# An antibody Fv against an XRE family regulator from Weissella

The binder covers a largely helical surface on an XRE family transcriptional regulator from Weissella, where nonpolar side chains lie among acidic and basic ones.

Target sequence: MTELEIAAKKTKEKFDIARIKSGLGYKDVAAMLNVKPQQFSRALTGTQPRGIQIQKAAARIYNIEI

Starting Fv: VH: EVQLVQSGGGLVQPGRSLRLSCTASGFTSSYNLMSWVRQAPGKGLEWVGFILNIRGRVTTEYAASVKGRFTISRDDSKSIAYLQMNSLKTEDTAVYYCTRFDGFILYWGQGTLVTVSS VL: DVVMTQSPLSLPVTPGEPASISCRSSQSLSEFLVSNNVDWYLQKPGQSPQLLIYLTDDRASGVPDRFSGSGSGTDFTLKISRVEAEDVGVYYCMQIPKIGVLTFGPGTKVDIK

This is the structural model for those sequences.
Amino acid sequence: MTELEIAAKKTKEKFDIARIKSGLGYKDVAAMLNVKPQQFSRALTGTQPRGIQIQKAAARIYNIEI
Amino acid sequence: EVQLVQSGGGLVQPGRSLRLSCTASGFTSSYNLMSWVRQAPGKGLEWVGFILNIRGRVTTEYAASVKGRFTISRDDSKSIAYLQMNSLKTEDTAVYYCTRFDGFILYWGQGTLVTVSS
Amino acid sequence: DVVMTQSPLSLPVTPGEPASISCRSSQSLSEFLVSNNVDWYLQKPGQSPQLLIYLTDDRASGVPDRFSGSGSGTDFTLKISRVEAEDVGVYYCMQIPKIGVLTFGPGTKVDIK
Repeated sequence: MTELEIAAKKTKEKFDIARIKSGLGYKDVAAMLNVKPQQFSRALTGTQPRGIQIQKAAARIYNIEI
Repeated sequence: EVQLVQSGGGLVQPGRSLRLSCTASGFTSSYNLMSWVRQAPGKGLEWVGFILNIRGRVTTEYAASVKGRFTISRDDSKSIAYLQMNSLKTEDTAVYYCTRFDGFILYWGQGTLVTVSS
Repeated sequence: DVVMTQSPLSLPVTPGEPASISCRSSQSLSEFLVSNNVDWYLQKPGQSPQLLIYLTDDRASGVPDRFSGSGSGTDFTLKISRVEAEDVGVYYCMQIPKIGVLTFGPGTKVDIK
């Protein structure tokens, strides 16, 4: 795996853990952000500016550090 | 267009009650997070409390300074949130703002002045 | 509880010069985790707070590029590259330590010298 792939996987794992611990599902967070479920799912491992904004917003909702 | 329009407010004596209203429009999400923030004259911004509805599950929380005296409620059919303020004290004198968080940014109403004075 | 501080609390400025405002979140022993993002607001005299920066470094729509935000962890900064007379007011940093809960700094009053 590349460094980029490793970092994206670690970020996704943090979100997966937060989802389980909080009980607040990805569908619920996507709806709070007014983001389509597929766009949200792709954003959790994305590197584009919009994906990074979604990651920061989701991290704030889950109260985690990424 | 997203808009928060506030009503209510005014001058009341200590110990009395007052209800503030906040009407939301232009929001499309089924999840609704409304918070109240106040600002005493010449002072900073102070969070008062929130109401959150996620698919029918309603959660509220309050700042310690108002807990037990203030109640946040909502009527989703009218897109209105309410702040019921009971047992008002002079230290509750402030401009009250309703806010709504969309996950990225916080939208603010225009503010409503509440004055608690003898 | 999360406590936010700002430095300085009063900032006299000369138009055309840079300005910098610091915001620090303390670590409370309460149940809240410290958020790694801060939003910045300007409250001009007689007005409601207006958003400048959200999520630490994202400029809100219509906000001039002379405003920039940075920071991580517990330390955050708002910079104004060249202050203009219209920038007068009180600047607040804000953190969301838990969804629904808003924590504000005490404010930095920016005035023309």

The site includes one stretch from L24 to N34 and another from R50 to E65. Binder residues carry HC (heavy chain) or LC (light chain), and unlabelled residues are the target's. Numbering is sequential along each chain. All structures and outcomes here are computed predictions, which real binding may not follow. Each step is compared with the baseline, the best design so far.

## Step 1: LC S35R + LC Y54W

LC S35 grazes R60, and the framework residue LC Y54 hydrogen-bonds to Q53. Predicted affinity is lower, so the baseline stays. The arginine forms a salt bridge with E65, but the tryptophan loses the Q53 bond, and LC L55 and LC D57 lose polar links to K56. These losses probably outweigh the new ion pair.

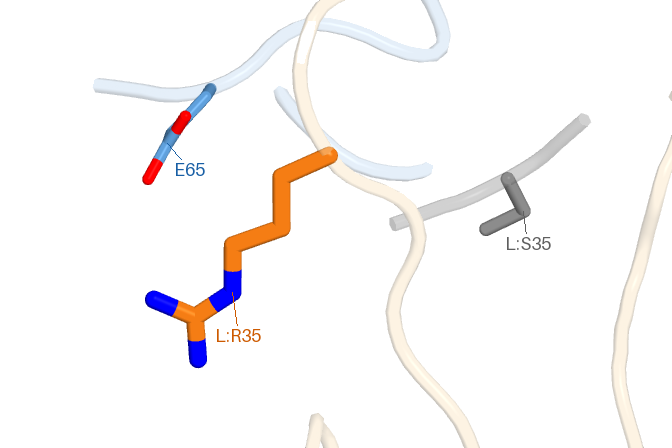
LC S35R near E65, with the old binder laid onto the new pose (old side chain gray, new orange, target residues blue). Only one of the repeated predictions is pictured each time, with dashes for its possible hydrogen bonds; only those that persist from model to model count as bonds in the text.

## Step 2: HC F101D + LC L55P

HC F101 rests on R60. LC L55 lies against K56, A57 and R60, with a backbone hydrogen bond to K56. The modelled interaction gets much weaker, and the pair is dropped. No reliable pose emerges, so explanations are tentative: aspartate removes an aromatic surface, and proline may distort CDR-L2.

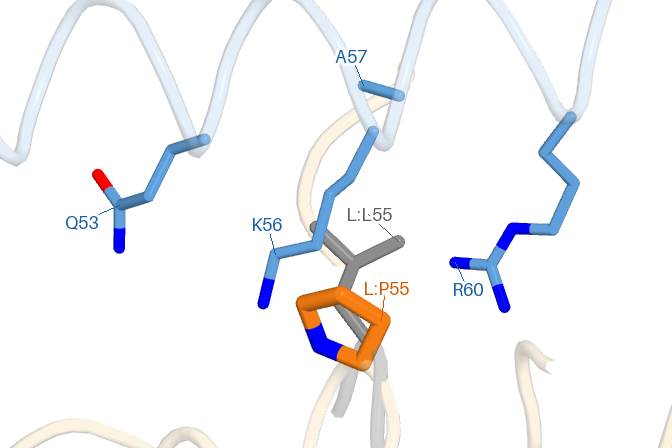
LC L55P laid onto the earlier design's pose, with Q53, K56, A57 and R60.

## Step 3: HC S29G + HC I54V

HC S29 hydrogen-bonds to the A31 backbone, while HC I54 brushes L24. Predicted binding is essentially unchanged, and neither mutation is kept. Glycine gives up the bond and valine settles against M32, possibly an even trade.

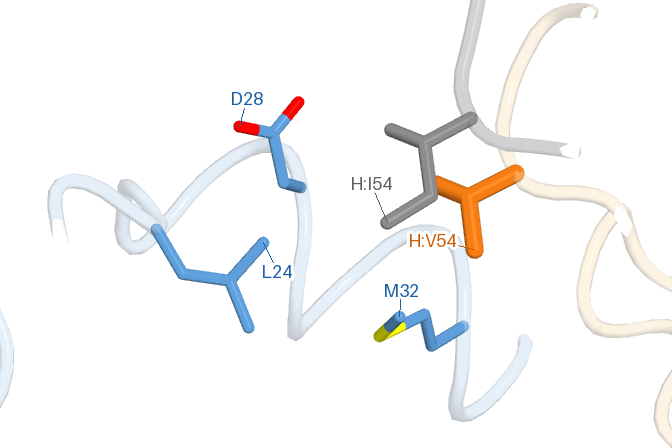
HC I54V with L24, D28 and M32.

## Step 4: LC L33K + LC I96M

LC L33 contacts N63, and LC I96 lies against R60. Predicted affinity is higher, and this becomes the baseline. The lysine hardly reaches N63, while methionine stays on R60. A flexible chain may fit the arginine better, but the contacts do not explain the gain.

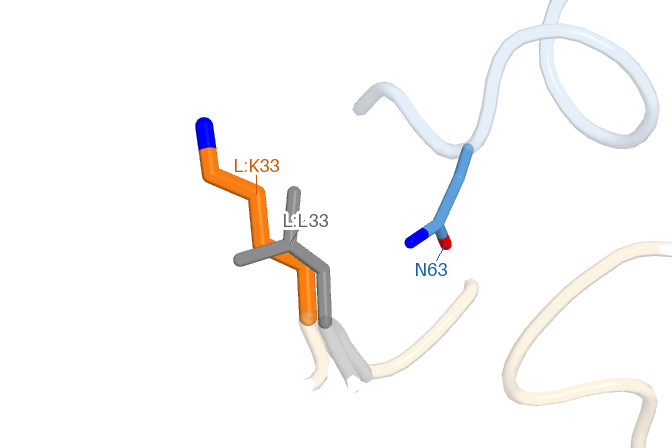
LC L33K beside N63.

## Step 5: HC T28H + LC M96Y

HC T28 sits at the fringe of N34, and LC M96 lies against R60. The pair is predicted to be deleterious and is discarded. Both new residues keep similar contacts, but HC F104 loses its backbone hydrogen bond to R60. The bulky tyrosine may disturb the fit around that arginine.

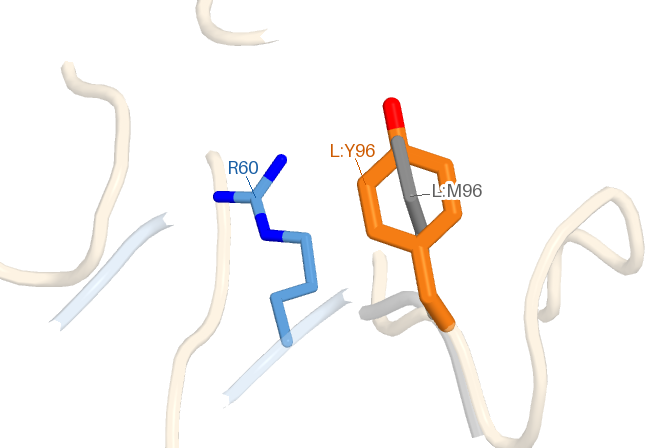
LC M96Y beside R60.

## Step 6: HC Y31L + LC Y54L

HC Y31 hydrogen-bonds to D28 and covers A31 and M32, while LC Y54 bonds to Q53. The change is predicted to be neutral, leaving the baseline in place. Both bonds disappear, as does the LC D58 salt bridge to K56. HC L31 still contacts M32, and a new bond from HC S30 to the M32 backbone may compensate.

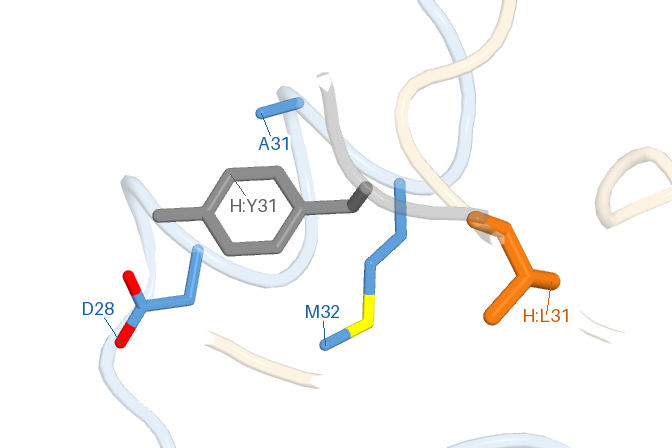
HC Y31L with D28, A31 and M32.

## Step 7: HC Y31F + HC F104S

HC Y31 engages D28, A31 and M32. HC F104, in CDR-H3, nestles among L33, Q53, I54 and A57, and its backbone bonds to R60. Predicted binding is sharply reduced, and both mutations are dropped. HC F31 retains only M32, and serine only the backbone bond. Since step 6 tolerates losing HC Y31, the vacated, largely nonpolar patch is the likelier cause.

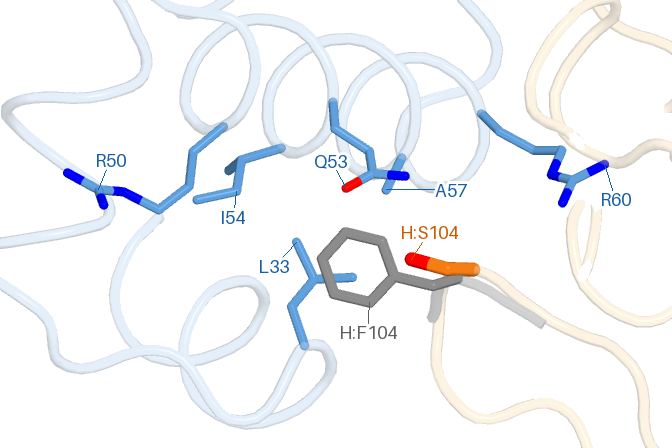
HC F104S with L33, R50, Q53, I54, A57 and R60.

## Step 8: HC N32V + LC I99L

HC N32 has no consistent target contact, and LC I99 leans on I61. The modelled interaction gets stronger, so both mutations join the baseline. Valine also stays clear of the target, and leucine remains on I61. Better nonpolar fit or an altered CDR-H1 shape could contribute, though the contacts show no clear cause.

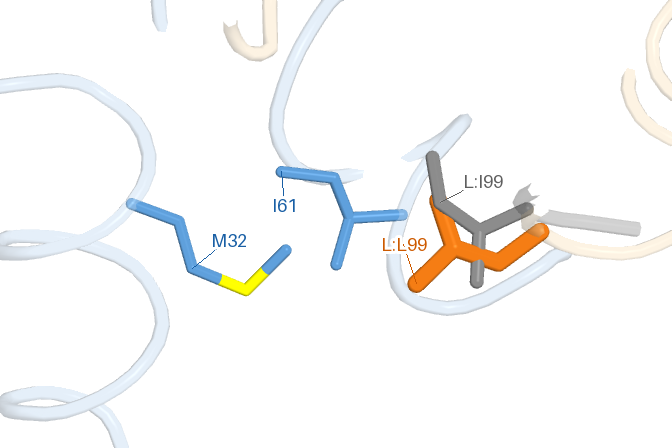
LC I99L with M32 and I61.

## Step 9: HC F101W + LC Y54N

HC F101 starts on R60, and LC Y54 bonds to Q53. Predicted affinity is far lower, and the baseline stands. Tryptophan reaches both R60 and I61, but asparagine loses Q53, and the HC F104 backbone bond to R60 breaks. Crowding by the larger ring and lost bulk at LC 54 are both plausible causes.

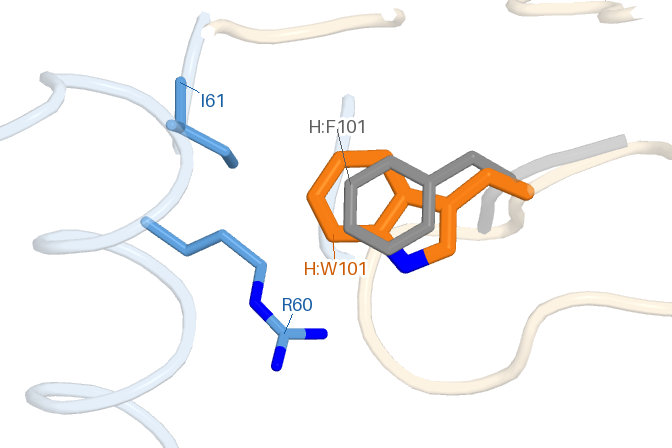
HC F101W with R60 and I61.

## Step 10: HC R55N + LC M96Y

HC R55 forms a salt bridge with D28, and LC M96 contacts R60. The pair is predicted to be strongly deleterious and is set aside. Tyrosine stays on R60, but the short, neutral asparagine scarcely reaches D28. LC M96Y accompanies a smaller decline in step 5, suggesting that the lost salt bridge adds to the cost.

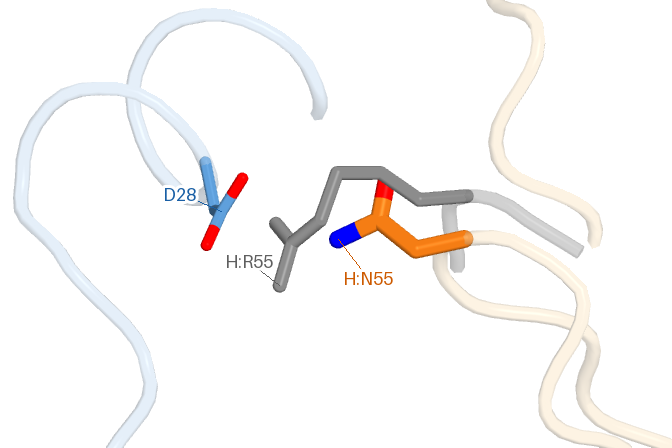
HC R55N beside D28.

## Step 11: HC D102E + LC D58N

HC D102 skims M32 and L33. LC D58 contacts Q53 and pairs with K56. Predicted affinity is about the same, so neither mutation is adopted. Glutamate remains peripheral, asparagine trades the salt bridge for a hydrogen bond to Q53, and HC F104 gains contact with R50. The charge at LC 58 appears dispensable.

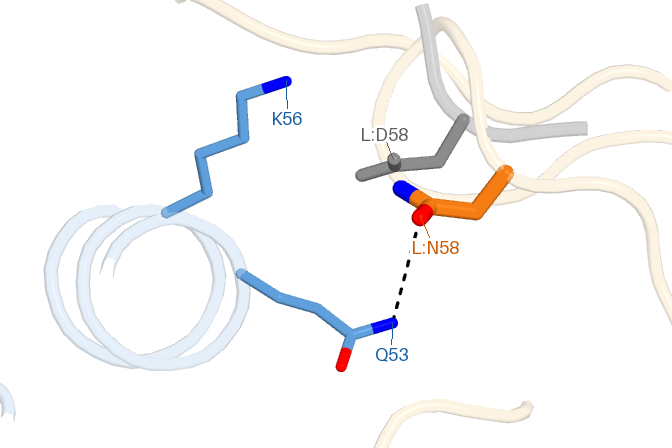
LC D58N with Q53 and K56.

## Step 12: HC Y31I + LC L55D

HC Y31 engages D28, A31 and M32, while LC L55 spans K56, A57 and R60. The modelled interaction gets much weaker, and the pair is rejected. Isoleucine keeps A31 and M32, but aspartate hardly meets either basic residue. HC F104 loses I54 and its R60 bond, and LC Y54 loses Q53. This spot probably needs nonpolar bulk against the long lysine and arginine chains more than an opposite charge.

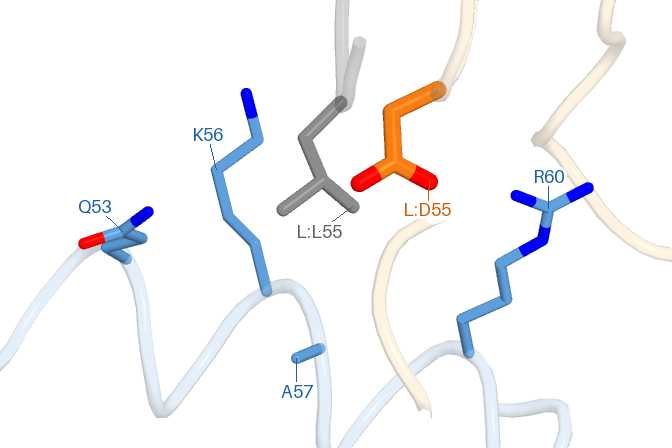
LC L55D with Q53, K56, A57 and R60.

## Step 13: HC D102G + LC L99K

HC D102 lightly touches M32 and L33, and LC L99 rests on I61. Predicted binding is reduced, so the baseline holds. Glycine makes no lasting contact, lysine lies against L24 and I61, and HC F104 gains R50 but loses its R60 bond. A charge among nonpolar residues, or a looser CDR-H3, could be responsible.

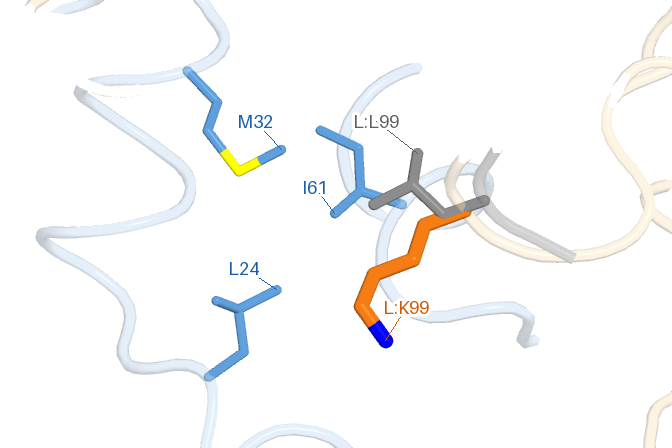
LC L99K with L24, M32 and I61.

## Step 14: HC Y31W + LC N36E

HC Y31 contacts D28, A31 and M32, and LC N36 lies against E65. Together the mutations are predicted to be neutral, and they are not kept. Tryptophan rests on M32 and bonds to its backbone, while glutamate places a like charge near E65. Either both are tolerated or their effects cancel.

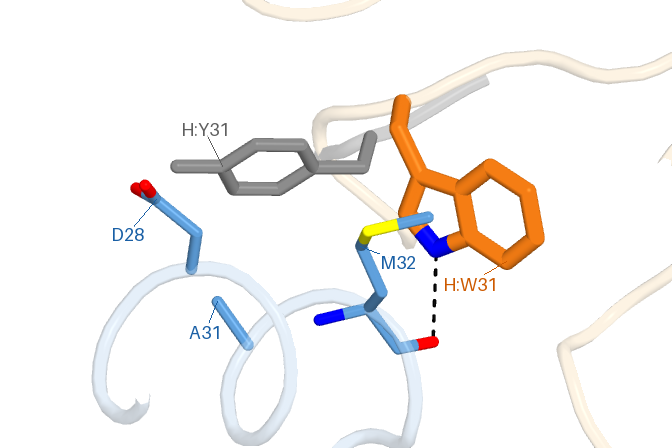
HC Y31W with D28, A31 and M32.

## Step 15: LC N37L + LC P97V

LC N37 only grazes K56 and R60, and the LC P97 backbone bonds to N63. Predicted binding is improved, giving a new baseline. Valine preserves the backbone bond, and leucine now lies against K56. Covering the lysine's hydrocarbon chain is a plausible source of the gain, although neither mutation is tested alone.

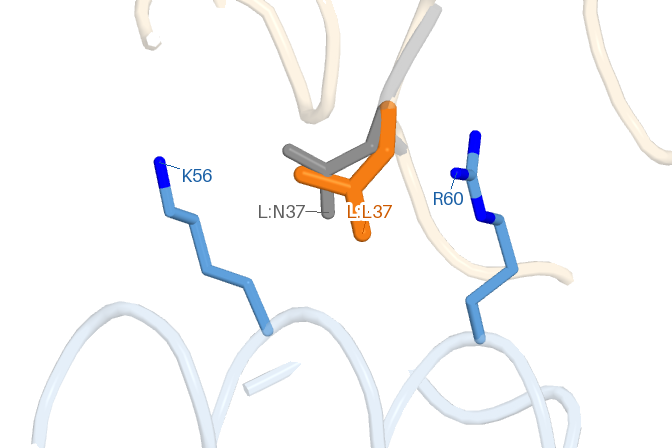
LC N37L with K56 and R60.

## Step 16: LC L55V + LC D58E

LC L55 covers K56 and A57, with a backbone bond to K56. LC D58 contacts Q53 and pairs with K56. Predicted affinity is lower, and both mutations are dropped. Glutamate keeps the salt bridge and bonds to Q53, but valine loses A57 and the backbone bond. HC F104 and LC Y54 both lose Q53. Valine may be too short, or glutamate may displace its neighbours.

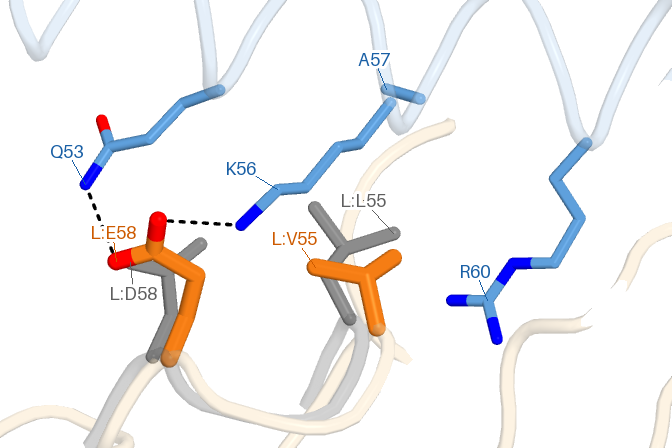
LC L55V + LC D58E with Q53, K56, A57 and R60.

## Step 17: HC G103Y + LC D58S

HC G103 lies just within reach of M32, L33, A57 and I61, while LC D58 engages Q53 and K56. The modelled interaction is about as strong as before, and the baseline remains. Tyrosine settles on M32 and I61, and serine bonds to Q53. HC T28 and HC S29 lose hydrogen bonds to N34 and A31, respectively, perhaps offsetting the added packing.

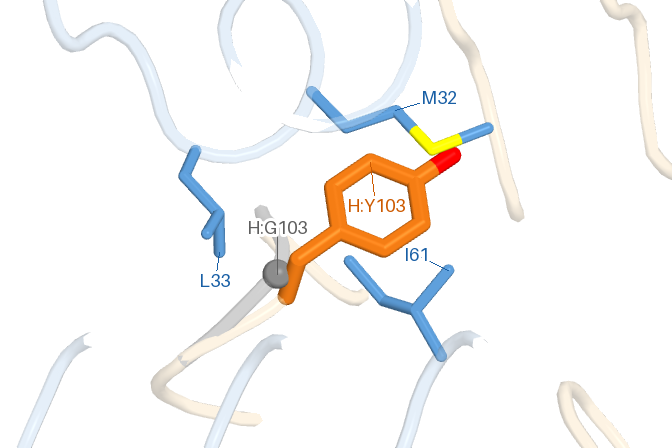
HC G103Y with M32, L33 and I61.

## Step 18: HC F104Y + LC V97P

HC F104 contacts L33, R50, Q53, I54 and A57, and bonds to R60. The LC V97 backbone bonds to N63. Predicted binding is effectively unchanged, so neither mutation is retained. Tyrosine loses I54 but adds hydrogen bonds to R50 and the L33 backbone, while bonds from HC T28, HC S29 and LC N36 disappear. The restored proline keeps the N63 bond, hinting that LC L37 matters more in step 15.

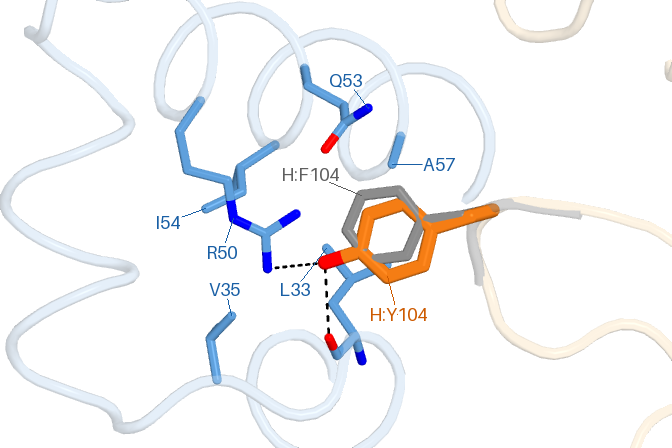
HC F104Y with L33, V35, R50, Q53, I54 and A57.

## The resulting design

The best design comes from step 15 and carries HC N32V + LC L33K + LC N37L + LC I96M + LC P97V + LC I99L. Its predicted affinity is far higher than the starting Fv's, and its interface is modelled with confidence.

Final Fv: VH: EVQLVQSGGGLVQPGRSLRLSCTASGFTSSYVLMSWVRQAPGKGLEWVGFILNIRGRVTTEYAASVKGRFTISRDDSKSIAYLQMNSLKTEDTAVYYCTRFDGFILYWGQGTLVTVSS VL: DVVMTQSPLSLPVTPGEPASISCRSSQSLSEFKVSNLVDWYLQKPGQSPQLLIYLTDDRASGVPDRFSGSGSGTDFTLKISRVEAEDVGVYYCMQMVKLGVLTFGPGTKVDIK

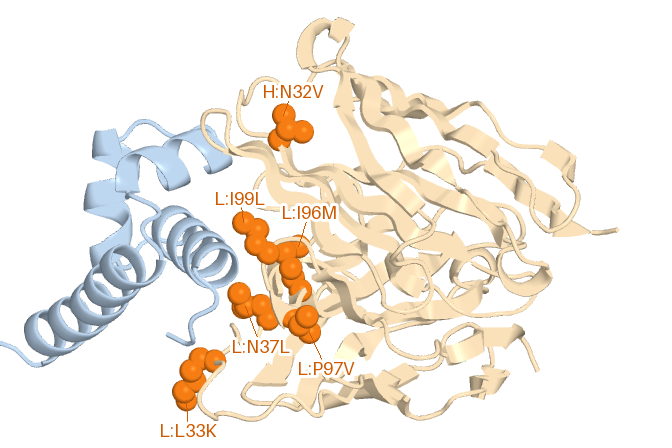
The final complex, with the target pale blue, the binder pale orange and side chains that differ from the start as orange spheres.

## What this target wants from a binder

The predictions favor an aromatic ring at HC 104 against L33, Q53 and A57, leucine at LC 55 against K56 and A57, and arginine at HC 55 opposite D28. They also favor moderately sized nonpolar side chains at LC 37, LC 96 and LC 99, covering K56, R60 and I61, respectively. Phenylalanine at HC 101 and tyrosine at LC 54 are the safer choices. The best design also keeps salt bridges from LC D39 to R60 and LC D57 to K56, though neither binder residue is varied.

HC 31 and LC 58 appear more permissive. The predictions disfavor shrinking HC 104, removing the HC 55 charge, putting proline, aspartate or valine at LC 55, and placing tyrosine at LC 96 or lysine at LC 99. Loss of the HC F104 backbone bond to R60 repeatedly accompanies weaker predicted binding. Because every step pairs two mutations, these preferences for single positions remain inferences.